Q: The target is the REDY-like protein HapK from Algoriphagus: MKKVIITAKVEDSAKWEEGFRTHGELFKRQTCASPIHISIQEGNEVALIFEVENLDTYMKILETEGPAAMANDGVIRETVKIFVMDKEFHL

The starting minibinder is: SIRVSDEDADAIARVFSRVAAREPKKVGVESADELVDLFARNLDDPTVRFNISWAFAEGAVEEGVEDIAPLSETFMRLLRAGELKRVLRERGLQ

This is the structural model for those sequences.
């Protein structure tokens, strides 16, 4: 499985979370594993960390359905960063 | 060739008019035609595809489009096929 981190600024954190919590079926189709962990910070910043079973499926559906969901949730497009973890440090 | 219903073509034209009102300044082009050319040239980059789809989705929200994802998919197919300008010209005066 691939680990993914997404960070962004949003117009309104409460409205963002309300909309985000309605996307469970979308995330399942994107092969996201439960749970998706979220952090909501002062200044309307959000962060997500989750795992995906199939990164290609995740990205294809994100490309076609993600923008509508994010636009409706008030995500500020220019602020989005997506990190796919590809390196490890073993203690 | 891509088949597009009159309804979808009209909706795409309305949504893209909003994109063309603001996106050229953000990306440093001067016209809707130049914007379409810039988009079409960069479709191999998944980050660019994502940003184009998002700009379209923002316009679609503003236009009150109920089912944005299928419309955005049709928009992206027109763009990739080089048919978007033709569709926009046929409907941009409505």
């Amino acid at each position: 499985m691939k680990k993914v981190i997404i960070t962004a600024k949003v117009e309104d954190s409460a409205k963002w979370e309300e909309g985000f919590r309605t996307h469970g079926e979308l995330f399942k189709r994107q092969t996201c594993a439960s749970p998706i962990h979220i952090s909501i910070q002062e200044g309307n910043e959000v962060a997500l960390i989750f795992e995906v079973e199939n990164l290609d499926t995740y990205m294809k559906i994100l490309e076609t359905e993600g923008p509508a969901a994010m636009a409706n949730d008030g995500v500020i497009r220019e602020t989005v960063k997506i990190f796919v973890m590809d390196k490890e440090f073993h203690l | 060739s891509i088949r597009v219903s009159d309804e979808d073509a009209d909706a795409i034209a309305r949504v893209f008019s909003r994109v063309a009102a603001r996106e050229p300044k953000k990306v440093g082009v001067e016209s809707a035609d130049e914007l379409v050319d810039l988009f079409a040239r960069n479709l191999d980059d998944p980050t660019v595809r994502f940003n184009i789809s998002w700009a379209f989705a923002e316009g679609a929200v503003e236009e009150g489009v109920e089912d944005i994802a299928p419309l955005s998919e049709t928009f992206m197919r027109l763009l990739r096929a080089g048919e978007l300008k033709r569709v926009l010209r046929e409907r941009g005066l409505q």

A: All structures and outcomes here are computed, with each effect judged by comparing predicted interfaces rather than by measurement.

Q: The first candidate has methionine in place of Trp54 and tryptophan in place of Glu58, in the binder's third helix. Trp54 lies against the target's Pro67, Met70, Val75, Arg77 and Val80, and Glu58 forms a salt bridge with Arg77. True or false: this strengthens binding.

A: False; predicted binding weakens, and the starting design stays. The model cannot place this candidate reliably, so losing the broad ring and the charge pair is only a plausible cause.

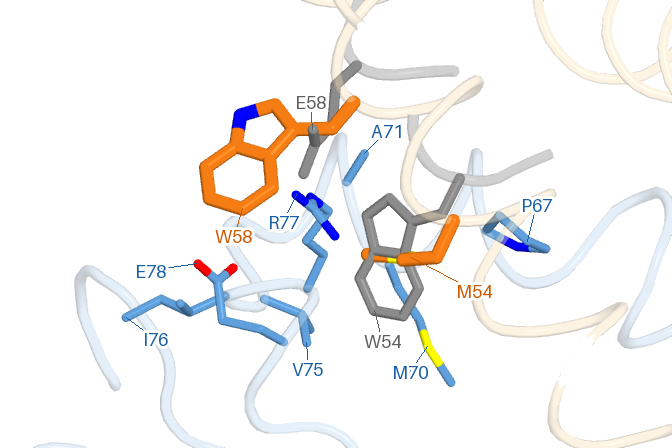
Methionine in place of Trp54 and tryptophan in place of Glu58, near the target's Pro67, Met70 and Arg77, with old side chains gray, new ones orange and target residues blue. Dashes in these pictures mark polar contacts in a single prediction; a bond that most other predictions lack is treated as absent in the text.

Q: Can lysine in place of Arg49, which pairs with the target's Glu63, and alanine in place of Ser72, which has no stable contact, be regarded as beneficial?

A: Yes, they are predicted to help, making this the best design so far. Lysine keeps the salt bridge, and alanine adds no contact. The binder shifts, bringing its Pro46 and Thr47 against the target's Met59, Lys81 and Ile82, which may explain the gain.

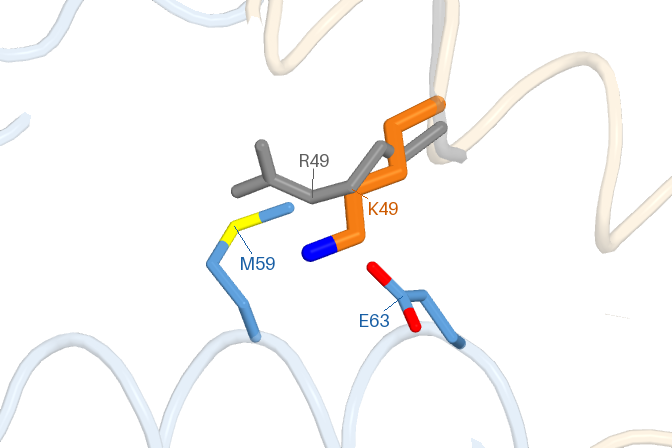
Lysine in place of Arg49 by the target's Met59 and Glu63, with the old binder overlaid on the new pose.

Q: Next come histidine in place of Lys26, valine in place of Ala55 and glutamine in place of Glu73. On the target, Lys26 pairs with Glu78, Ala55 grazes Arg77 and Glu73 pairs with Lys60. Do they hurt?

A: Yes, modelled binding suffers, and they are dropped. The binder moves, and the neutral replacements give up both salt bridges, a likely cost.

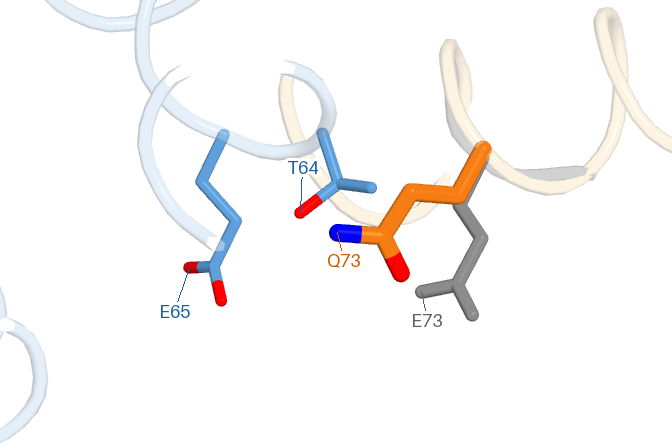
Glutamine in place of Glu73 near the target's Thr64 and Glu65, with the old binder overlaid.

Q: Does affinity improve with tyrosine in place of Phe50, alanine in place of Ser53 and glutamate in place of Ala55? Phe50 fills a hydrophobic patch around the target's Leu62, Met70 and Ile82, Ser53 hydrogen-bonds to the Glu63 backbone, and Ala55 skims Arg77.

A: Yes, predicted affinity improves, and all are kept. In a shifted pose, Tyr50 touches only the target's Glu63 and Pro67, Ala53 meets Pro67, and Glu55 forms a salt bridge with Arg77. That pairing may outweigh the lost packing.

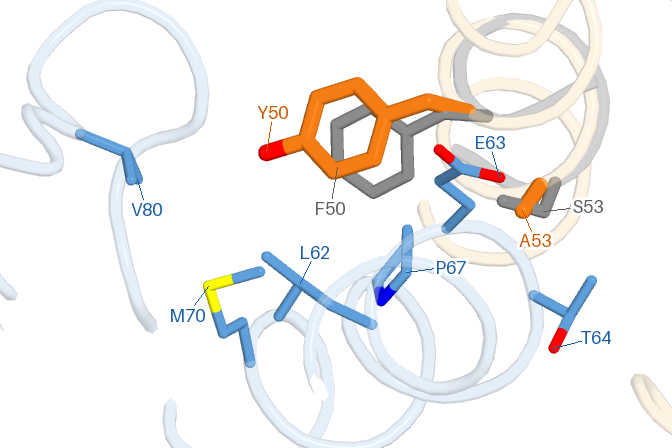
Tyrosine in place of Phe50 and alanine in place of Ser53 near the target's Glu63 and Pro67, with the old binder overlaid.

Q: Take glycine in place of Asp44, arginine in place of Lys49 and glycine in place of Ala53. Asp44 has no lasting contact, while Lys49 touches the target's Thr64 and Ala53 its Pro67. True or false: binding strengthens.

A: False; predicted binding is far weaker, and nothing is kept. Arg49 pairs with the target's Glu63, but Gly53 hardly reaches Pro67 as the pose changes. Glycine may also loosen the helix.

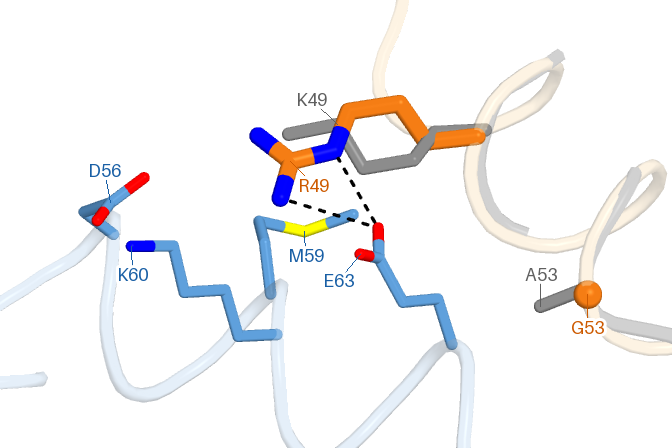
Arginine in place of Lys49 and glycine in place of Ala53 near the target's Met59 and Glu63, with the old binder overlaid.

Q: Are arginine in place of Lys49, phenylalanine in place of Tyr50 and tyrosine in place of Ala57 beneficial? The old residues touch the target's Thr64, its Glu63 and Pro67, and its Pro67, respectively.

A: Yes, the prediction improves, giving a new best design so far. The binder resettles with Phe50 back in the hydrophobic patch, which probably suits a ring without a hydroxyl. Arg49 pairs with the target's Glu63, and Tyr57 covers Pro67 and Ala68. No mutation can be credited alone.

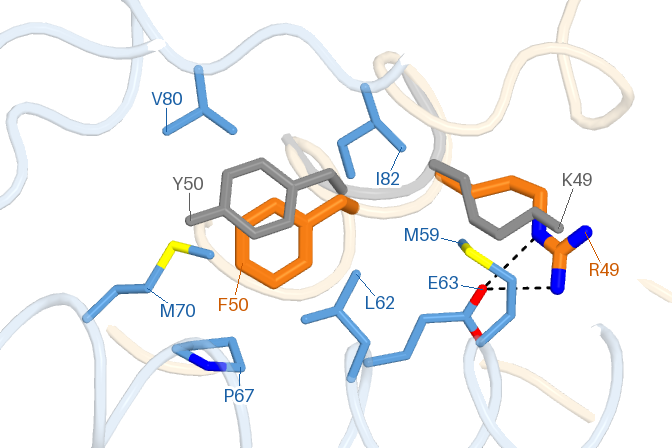
Phenylalanine in place of Tyr50 and arginine in place of Lys49 by the target's Leu62, Glu63 and Met70, with the old binder overlaid.

Q: Does it hurt to put tyrosine in place of Trp54 and asparagine in place of Ala69? Trp54 spans the target's Pro67, Met70, Ala71, Val75 and Arg77; Ala69, in the binder's fourth helix, touches Thr64.

A: Yes, computed binding suffers, so both are discarded. Asn69 still touches the target's Thr64. Tyr54 hydrogen-bonds to the Ala71 backbone but misses Val75, suggesting that the larger ring fits better.

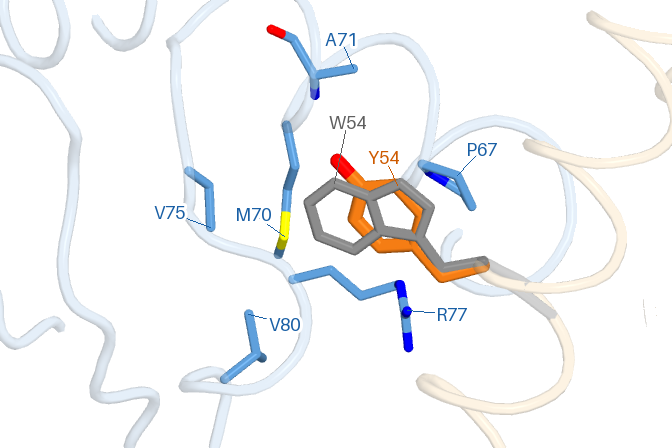
Tyrosine in place of Trp54 among the target's Pro67, Met70, Ala71 and Val75.

Q: Does affinity rise with methionine in place of Phe50, valine in place of Ala53 and valine in place of Tyr57? Phe50 fills its patch, Ala53 touches the target's Glu63, and Tyr57 covers Pro67 and Ala68.

A: No, predicted affinity drops sharply, and the candidate is rejected. Both valines touch the target's Pro67, but in the altered pose Met50 misses Met70, Val80 and Ile82. A flexible chain seems a poor substitute for the ring.

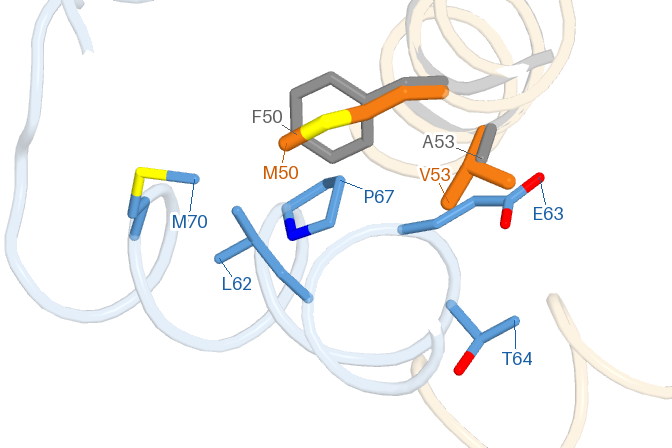
Methionine in place of Phe50 and valine in place of Ala53 near the target's Leu62 and Pro67, with the old binder overlaid.

Q: True or false: binding strengthens with leucine in place of Tyr57, which rests on the target's Pro67 and Ala68, and lysine in place of Met76, which brushes Glu63.

A: False; modelled binding is much weaker, and neither stays. Lys76 pairs with the target's Glu63, but Leu57 loses Ala68, and the binder's Glu73 loses Lys60. The new salt bridge apparently cannot compensate.

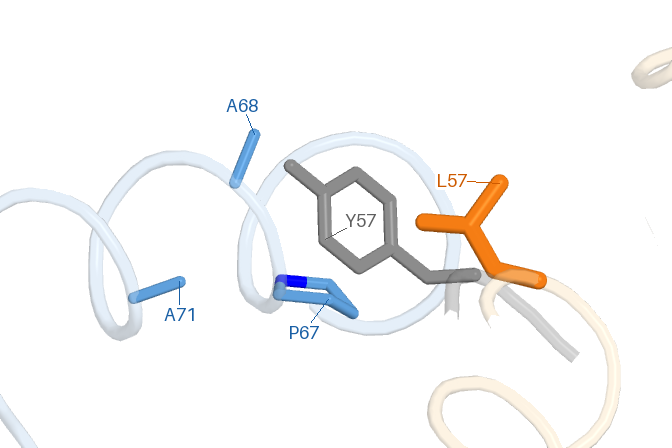
Leucine in place of Tyr57 near the target's Pro67 and Ala68.

Q: Are leucine in place of Asn51, phenylalanine in place of Trp54 and glutamate in place of Tyr57 beneficial? Asn51 hydrogen-bonds to the target's Arg77, and the rings cover the surface around Pro67.

A: No, they are predicted to be strongly detrimental and are dropped. Leucine cannot make the hydrogen bond, Phe54 keeps only the target's Pro67 and Arg77, and Glu57 brings a probably unwelcome charge against Thr64 and Pro67.

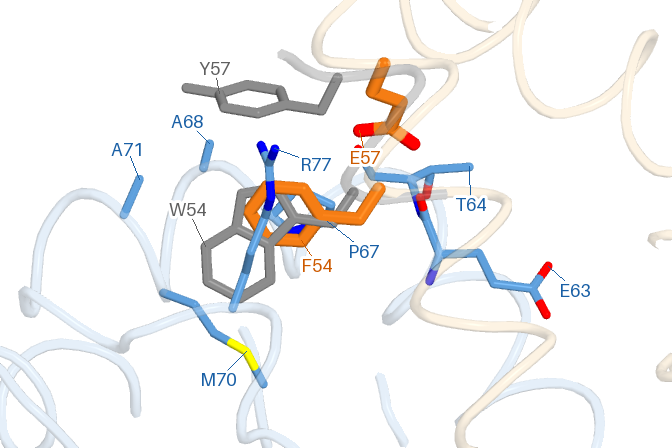
Phenylalanine in place of Trp54 and glutamate in place of Tyr57 around the target's Pro67, Met70 and Arg77.

Q: Consider glutamate in place of Pro46, leucine in place of Arg49 and proline in place of Tyr57. These now touch the target's Met59 and Ile82, Met59 and Glu63, and Pro67 and Ala68, respectively. Does binding suffer?

A: Yes, severely in the prediction, so none is kept. No reliable pose emerges, but proline within a helix and a charge facing hydrophobic residues are plausible culprits.

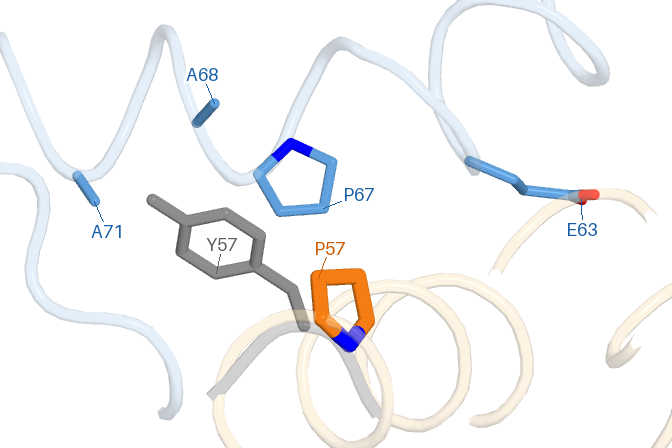
Proline in place of Tyr57, overlaid on the earlier pose near the target's Pro67 and Ala68.

Q: Does affinity improve with isoleucine in place of Tyr57, over the target's Pro67 and Ala68, and phenylalanine in place of Ala69, beside Thr64?

A: No, predicted affinity falls, and both are set aside. Phe69 adds contact with the target's Glu65, while Ile57 trades Ala68 for Thr64. A branched chain may cover the proline less well than a flat ring.

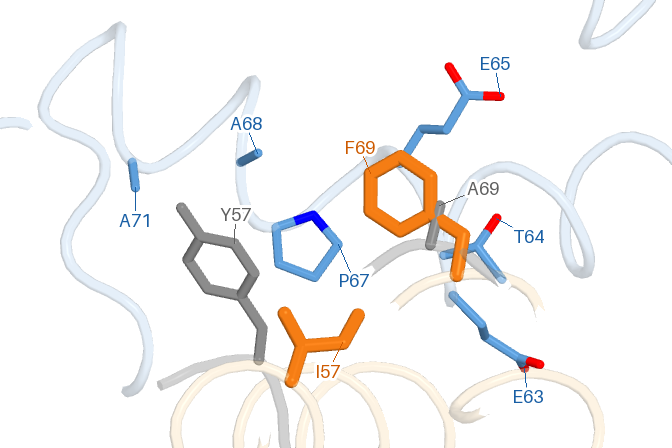
Isoleucine in place of Tyr57 and phenylalanine in place of Ala69 along the target's Thr64, Glu65 and Pro67.

Q: Now take valine in place of Asn51, alanine in place of Trp54 and tryptophan in place of Tyr57. Asn51 bonds to the target's Arg77, and both rings flank Pro67. True or false: binding strengthens.

A: False; computed binding weakens, and they are dropped. Trp57 preserves the tyrosine's contacts, but Val51 loses the target's Arg77 and Ala54 retains only Pro67, the likelier costs.

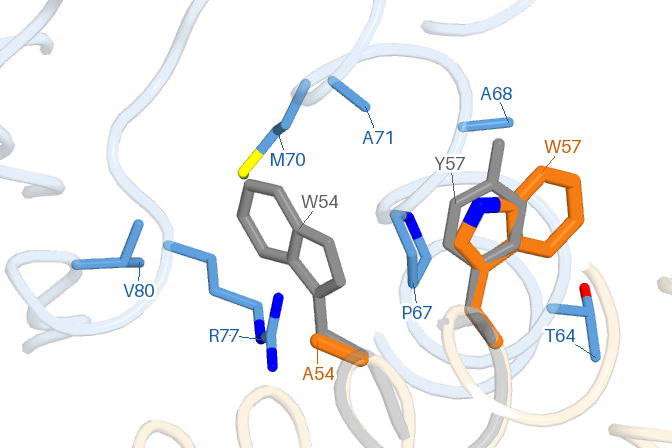
Alanine in place of Trp54 and tryptophan in place of Tyr57 near the target's Pro67, Ala68 and Met70.

Q: Are glycine in place of Phe50, aspartate in place of Glu55 and lysine in place of Glu73 beneficial? Phe50 occupies the hydrophobic patch, while the glutamates pair with the target's Arg77 and Lys60, respectively.

A: No, predicted binding is far worse, and none stays. Asp55 keeps its salt bridge, but Gly50 leaves the patch empty and Lys73 cannot pair with the target's Lys60. Both losses probably matter.

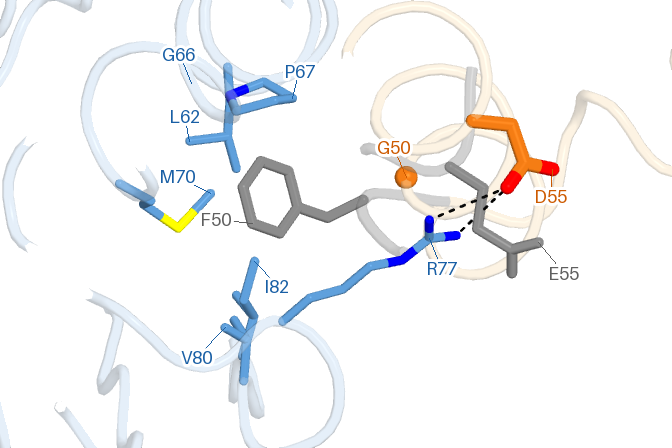
Glycine in place of Phe50 and aspartate in place of Glu55 near the target's Met70, Arg77 and Ile82.

Q: Does it hurt to have alanine in place of Pro46, arginine in place of Glu58 and lysine in place of Ala69? On the target, Pro46 touches Met59 and Ile82, Glu58 pairs with Arg77, and Ala69 meets Thr64.

A: Yes, modelled binding suffers greatly, so they are discarded. Ala46 keeps the proline's contacts. Arg58 now faces the target's Arg77, and Lys69 pairs with Glu65 but approaches Arg29, so repulsion is a likely cause.

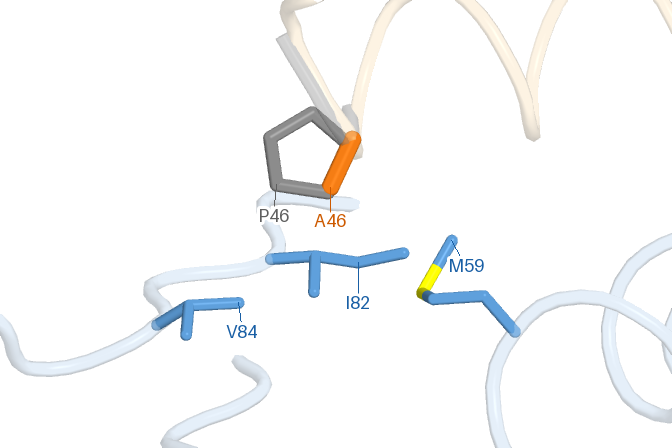
Alanine in place of Pro46 by the target's Met59 and Ile82.

Q: Does affinity improve with isoleucine in place of Glu55, glutamine in place of Ala72 and leucine in place of Met76? Glu55 pairs with the target's Arg77; the others just skim Glu63.

A: No, predicted affinity drops, and nothing is kept. Gln72 hydrogen-bonds to the target's Glu63 backbone and Leu76 changes little, but Ile55 touches Arg77 without complementing its charge, which may be the cost.

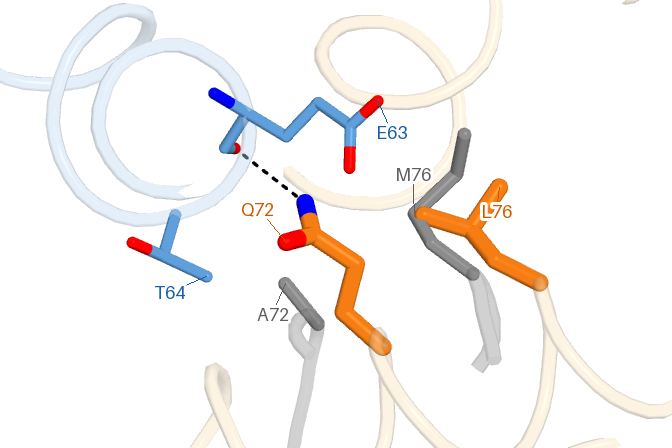
Glutamine in place of Ala72 and leucine in place of Met76 near the target's Glu63 and Thr64.

Q: True or false: binding strengthens with isoleucine in place of Arg49, which touches the target's Met59 and pairs with Glu63, and proline in place of Ala69, beside Thr64.

A: False; predicted binding is essentially unchanged, and the best design so far stands. Ile49 still touches the target's Glu63, and Pro69 adds Glu65. The binder's Arg80 takes over the Glu63 salt bridge, perhaps compensating.

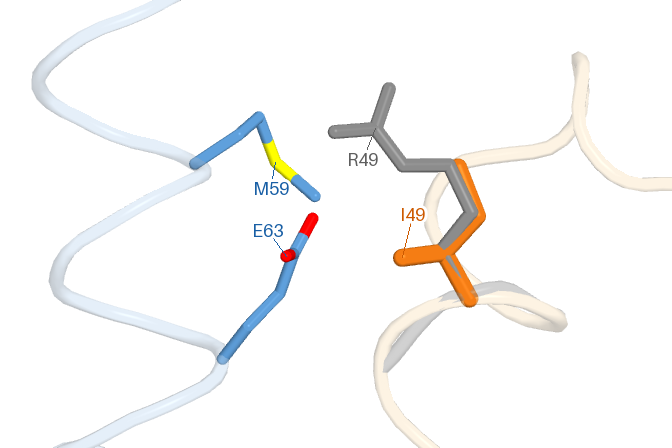
Isoleucine in place of Arg49 by the target's Met59 and Glu63.

Q: Which design is best overall?

A: The sixth candidate, with a confidently modelled interface and far better predicted binding than the start. Its net mutations are alanine in place of Ser53, glutamate in place of Ala55, tyrosine in place of Ala57 and alanine in place of Ser72.

Its sequence is: SIRVSDEDADAIARVFSRVAAREPKKVGVESADELVDLFARNLDDPTVRFNIAWEFYEGAVEEGVEDIAPLAETFMRLLRAGELKRVLRERGLQ

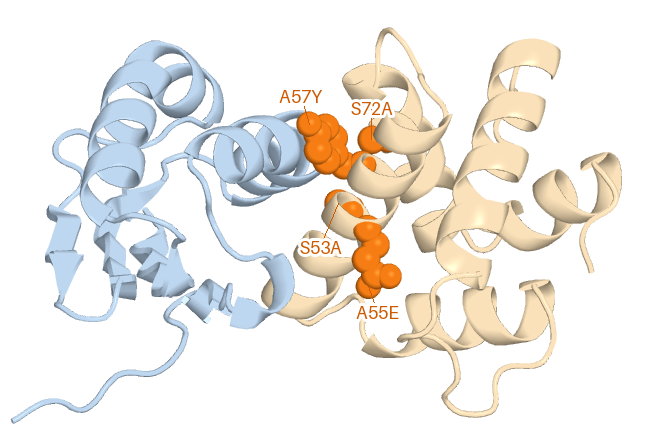
The final complex, with the target pale blue, the binder pale orange and side chains that differ from the start as orange spheres.

Q: What does this target want from a binder?

A: The predictions favor a helix carrying large aromatic side chains around the target's Pro67: Phe50 toward Leu62, Met70, Val80 and Ile82, Trp54 toward Ala71 and Val75, and Tyr57 over Ala68. They favor the binder's Asn51, Glu55 and Glu58 around the target's Arg77, and Glu73 opposite Lys60. The binder's Pro46 and Thr47 extend the interface to the target's Ile82, while position 49 appears more tolerant.

They disfavor shrinking those rings, putting glycine or proline in the middle of that helix, and removing or reversing the negative charges facing Arg77 and Lys60. Because the mutations always come in groups, each preference remains an inference.